# Nanobody design review: bacterial dTDP-4-dehydrorhamnose 3,5-epimerase

The target is a bacterial dTDP-4-dehydrorhamnose 3,5-epimerase.

Target sequence: MNKEETFIKDLVVLTPDVFEDSRGYFFEGYNKNKFSALGIAIDFVQDNQSFSQKGTLRGLHYQNPPYAQTKLVRVLQGEIMDVAVDLRKDSPTYGQHFGIKLTAENKKQLLVPQGFAHGFSVLSDTAVVMYKCDQFYNKASEGGIRFDDPTLQIDWGMDLKDAIVSDKDLILPGIADCNSEF

Starting nanobody, numbered sequentially along the chain: QLQLVETGGGLVKPGGSLRLSCVVSGFNISYSAMAWVRQAPGKELEWVSTIIVISGTTYYEDSVRGRFTISTDNAKNTLYLQMSSLKPEDTAVYYCARGLLRGRLRGRGPGPWGQGTQVTVSS

All structures and binding effects here are computed predictions, not experimental measurements.

## T57N and G103L

Combining T57N in CDR2 with G103L in CDR3 is predicted to be very harmful. In the starting nanobody, T57 hydrogen-bonds to target R146, and G103 forms a backbone-to-backbone hydrogen bond with target K161. The candidate cannot be placed reliably, and neither substitution can be blamed alone. The starting design remains the template, the best design so far.

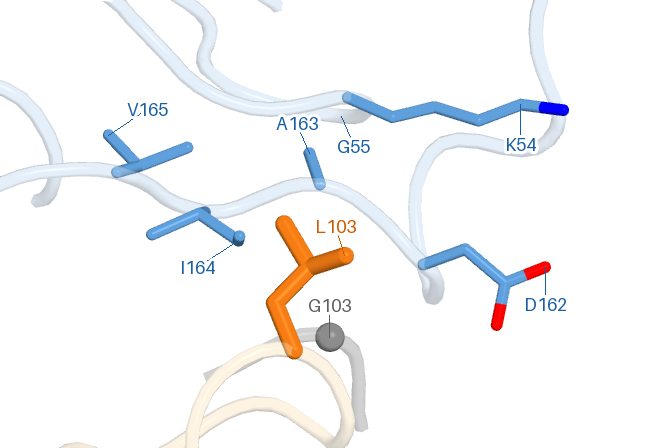
G103L overlaid on the template's pose near target D162, A163 and I164, with the old side chain gray, the new one orange and target residues blue. Each close-up shows one of several predicted models, with close polar atoms joined by dashes; a bond that most other predictions lack is treated as absent in the text.

## L101V

L101V in CDR3 is predicted to be strongly harmful. L101 rests against target L170, whereas the valine candidate has no dependable binding geometry. A shorter, beta-branched side chain may fit poorly or alter the loop's shape.

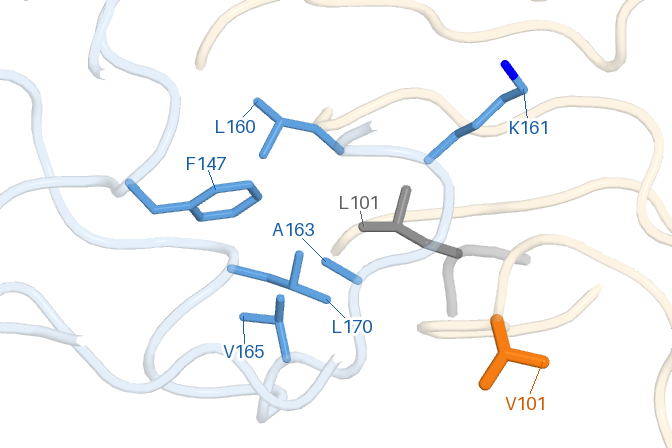
L101V overlaid on the template's pose near target F147, V165 and L170.

## Y31E and G107F

Together, Y31E in CDR1 and G107F in CDR3 are predicted to be helpful, and both enter the template. Position 31 only grazes target I171 before and after. F107 lies against target Q53 and I164, where glycine has no lasting contact, and binder I54 gains packing with target I171. Added nonpolar contact could contribute, but the two effects are not separated.

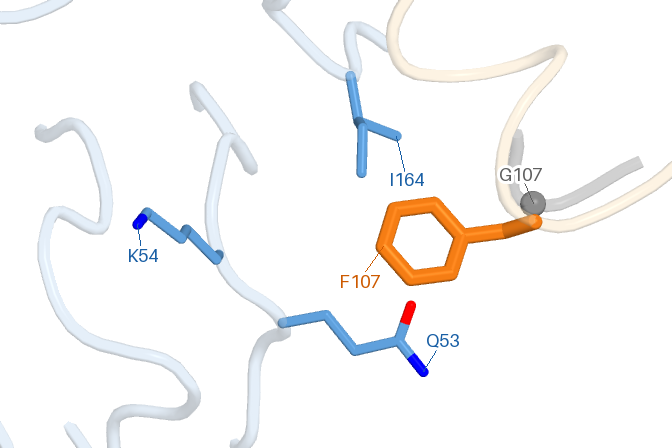
G107F beside target Q53, K54 and I164.

## R104H

R104H in CDR3 is predicted to be helpful and is carried forward. Arginine's salt bridge to target D167 gives way to packing against target I164 and a hydrogen bond to the backbone of target V165. The compact polar ring may suit this stretch better than a long charged side chain, even though binder L101 loses its packing with target L170.

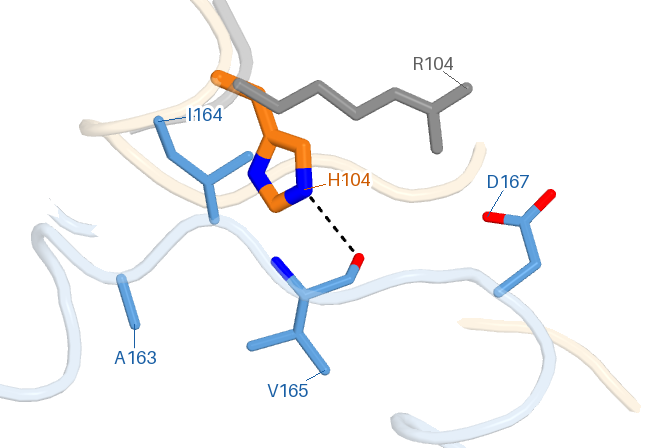
R104H with target I164, V165 and D167.

## E31D

E31D is predicted to be harmless but brings no gain, so the template keeps E31. Both acids only brush target I171, which plausibly explains why their length matters little.

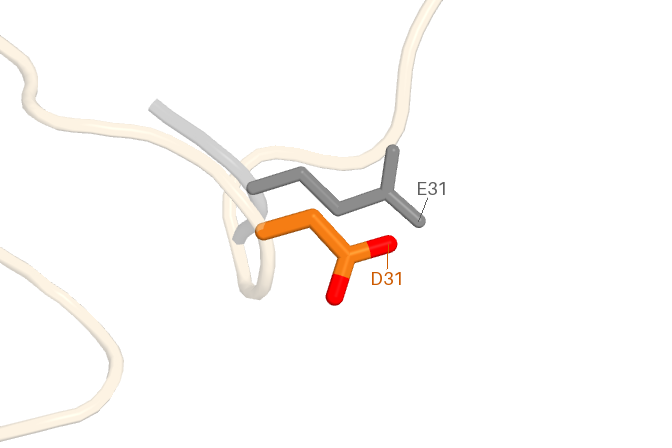
E31D, with no target residue near enough to draw.

## R102E and F107V

The CDR3 pair R102E and F107V is predicted to be very harmful. R102 forms a salt bridge with target D162, lies against target K161 despite their like charges, and shares a backbone hydrogen bond with it. F107 covers target Q53 and I164. Glutamate could be repelled by target D162, but the paired change and an unreliable modelled complex leave the cause open.

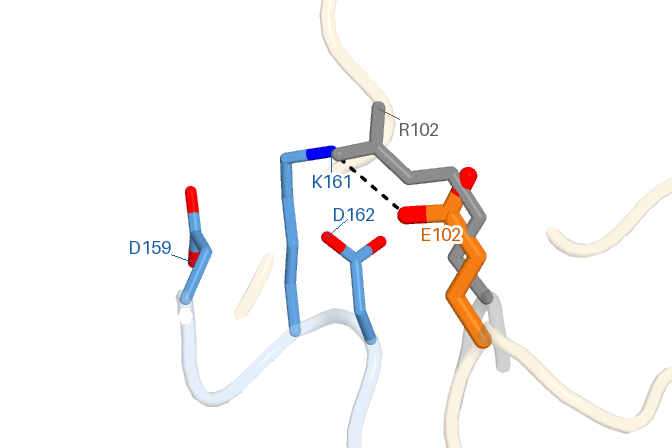
R102E near target D159, K161 and D162.

## L101S

L101S is predicted to be highly harmful. In this template, L101 only skims target L160, K161 and A163. Serine adds a hydrogen bond to the backbone of target A163, but the bonds from binder T57 to target R146 and binder G103 to target K161 disappear. Taken with the valine result, this suggests that leucine helps position the loop.

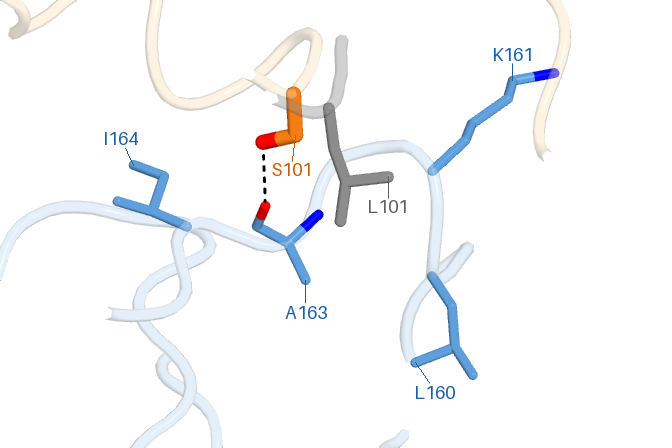
L101S among target L160, K161 and A163.

## G103L

On its own, G103L is predicted to be strongly harmful. Glycine bonds through its backbone to target K161, while the leucine candidate finds no trustworthy placement. A side chain here may crowd the interface or disfavor a backbone shape that glycine adopts easily.

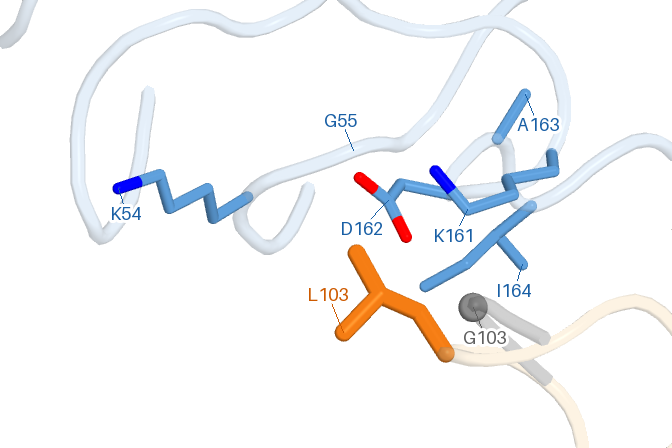
G103L near target K161, D162 and I164.

## F107G

The reversion F107G is predicted to be harmless, with no advantage, and the template retains F107. Packing against target Q53 and I164 vanishes at little cost, so the ring seems dispensable with H104 present. The earlier paired gain therefore cannot safely be credited to it.

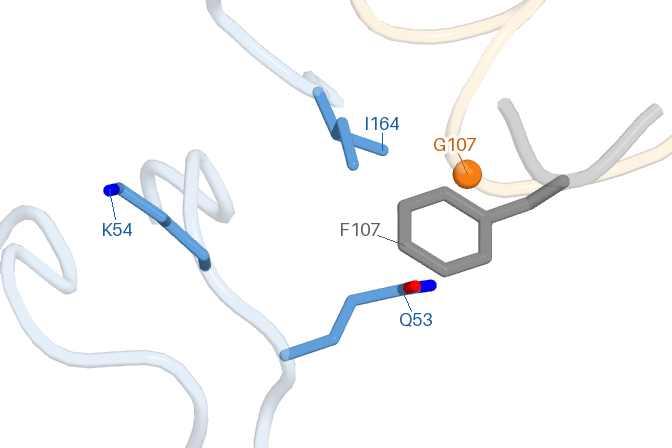
F107G beside target Q53, K54 and I164.

## G103Q

G103Q is predicted to be harmful. Glutamine hydrogen-bonds to target D162 and packs against target D162 and I164, while binder S55 gains contact with target R146. However, the backbone bond to target K161 is lost, and the new contacts apparently cannot replace the geometry that glycine allows.

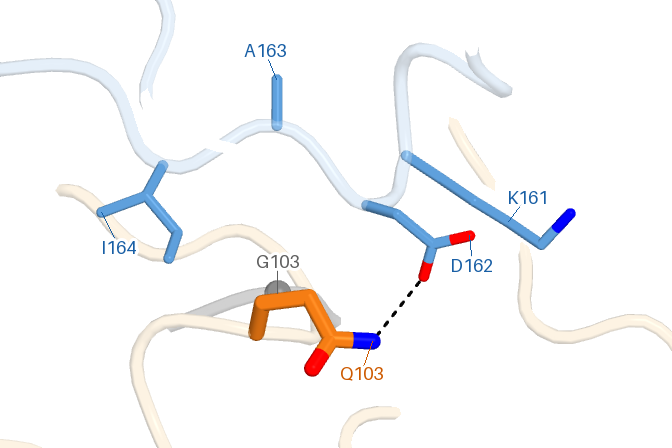
G103Q with target K161, D162 and I164.

## I54F and R106T

Pairing I54F in CDR2 with R106T in CDR3 is predicted to be very harmful. Position 54 trades a light touch on target I171 for packing against target P173. R106 hydrogen-bonds to the backbone of target K54 in this template, whereas the shorter threonine makes no persistent contact. Either the added bulk or the lost reach could be responsible.

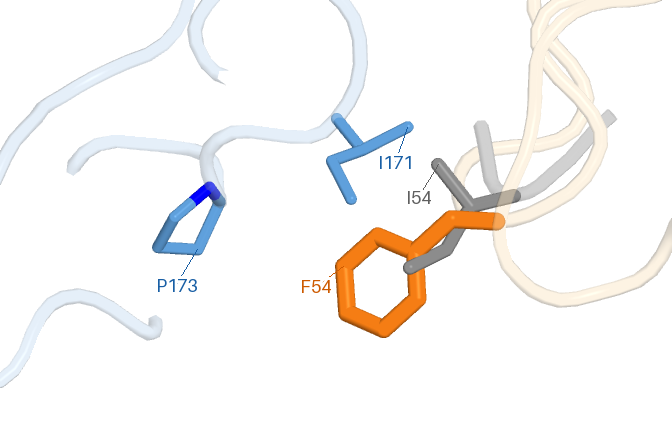
I54F near target I171 and P173.

## H104Y

H104Y is predicted to be harmful. Tyrosine still packs against target I164 but lacks the hydrogen bond to the backbone of target V165. Its hydroxyl sits farther out than histidine's ring nitrogens and is probably poorly placed to replace them.

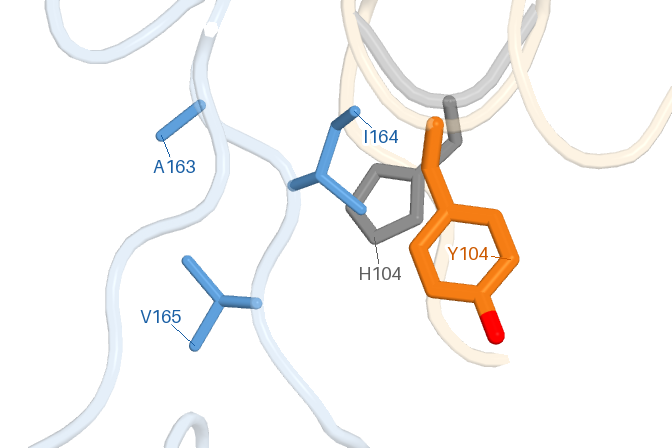
H104Y beside target A163, I164 and V165.

## E31Q and H104Y

E31Q with H104Y is predicted to be harmful. Position 31 stays in marginal contact with target I171. Y104 packs against target V165 instead of I164 and again lacks the backbone bond. Binder L101 regains packing with target L170, and binder R106 a salt bridge with target D162, but these do not compensate. The outcome resembles H104Y alone, revealing little about E31Q.

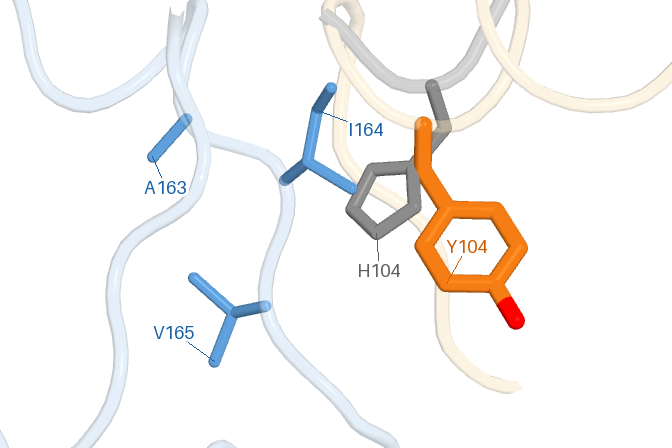
H104Y in the paired candidate, with target A163, I164 and V165.

## F107L

F107L is predicted to be harmless, roughly matching the template, which stays unchanged. Leucine keeps the contact with target I164 and loses that with target Q53. Like the glycine result, this suggests a tolerant position.

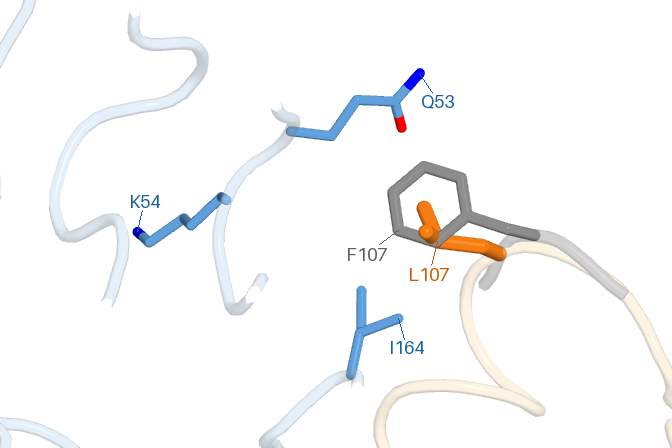
F107L near target Q53, K54 and I164.

## L101F and H104L

Together, L101F and H104L are predicted to be severely harmful. Phenylalanine adds bulk where L101 lightly meets target L160, K161 and A163. At 104, leucine removes the polar ring that lies against target I164 and offers no side-chain hydrogen bond to target V165. Either could matter, but the modelled complex is too uncertain to tell.

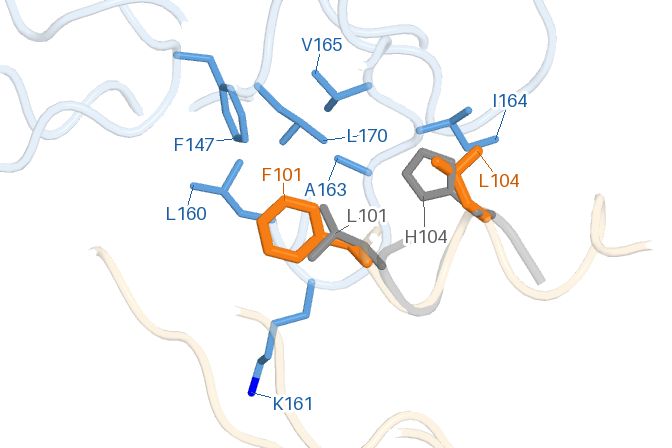
L101F and H104L near target K161, I164, V165 and L170.

## T57S

T57S is predicted to be helpful and joins the template. Serine keeps the hydrogen bond to target R146 and adds one to target D148. Nearby, binder I52 gains packing with target F147, and binder S55 with target R146. Removing the methyl group while keeping the hydroxyl may let CDR2 settle closer.

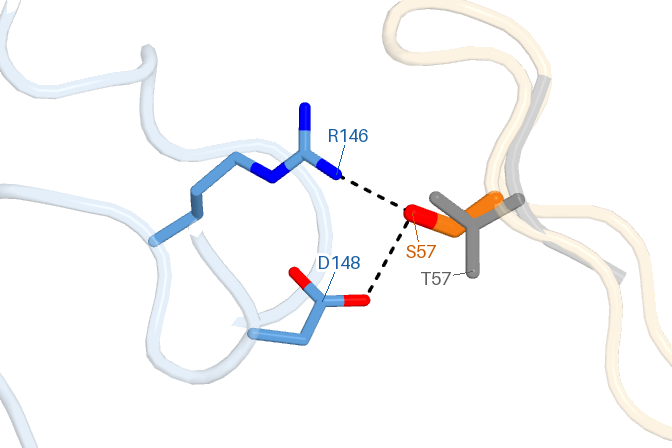
T57S with target R146 and D148.

## S55G and G103L

S55G in CDR2 combined with G103L is predicted to be harmful. G55 only grazes target R146, against which serine packs, and binder S57 loses its bond to that arginine. L103 contacts target D162 and I164 but lacks the backbone bond to target K161. Binder L101 gains packing with target A163, while binder R102 loses both its packing and its like-charge proximity to target K161. Both loops appear disturbed, so the cost cannot be divided between the substitutions.

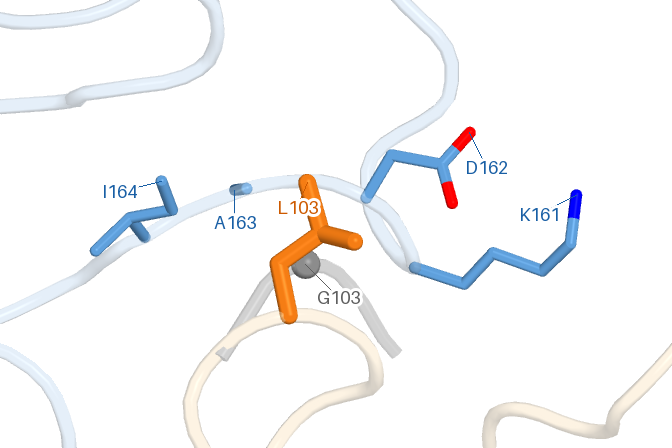
G103L beside target K161, D162, A163 and I164.

## The final design and what the target favors

The best design carries Y31E, T57S, R104H and G107F. It is predicted to be far better than the starting nanobody, with moderate confidence in its modelled interface.

Final sequence: QLQLVETGGGLVKPGGSLRLSCVVSGFNISESAMAWVRQAPGKELEWVSTIIVISGSTYYEDSVRGRFTISTDNAKNTLYLQMSSLKPEDTAVYYCARGLLRGHLRFRGPGPWGQGTQVTVSS

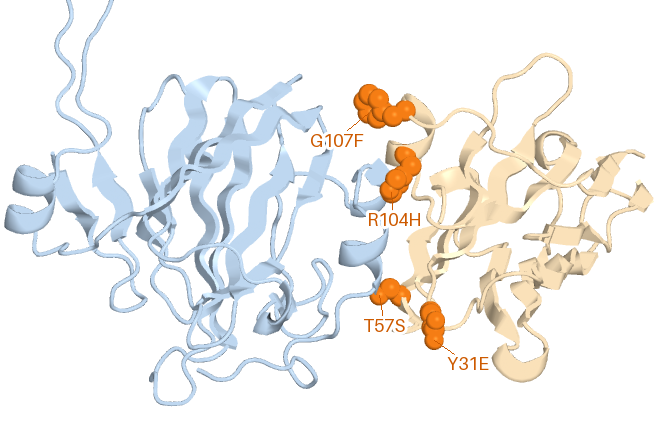
The final complex, with the target pale blue, the binder pale orange and side chains that differ from the start as orange spheres.

The predictions favor a CDR3 that hydrogen-bonds to the target backbone at K161 and V165. That means glycine at binder position 103 and histidine at 104, with leucine at 101 as a likely support for the loop. They also favor keeping binder R102, which pairs with target D162, and binder R106, although both are changed only alongside other substitutions.

In CDR2, the predictions favor a small hydroxyl side chain at 57, facing target R146 and D148. Around it, binder S55 rests on target R146, and binder I52 and I54 cover the nonpolar target residues F147, L170 and I171. Binder W47, Y59 and D62 surround target K161, though no candidate tests them. Binder position 31 accepts either acid, and 107 accepts phenylalanine, leucine or glycine.

The predictions disfavor leucine or glutamine at 103, valine or serine at 101, and tyrosine at 104. Extra side-chain contact is not expected to help when it comes at the cost of the hydrogen bonds to the target backbone.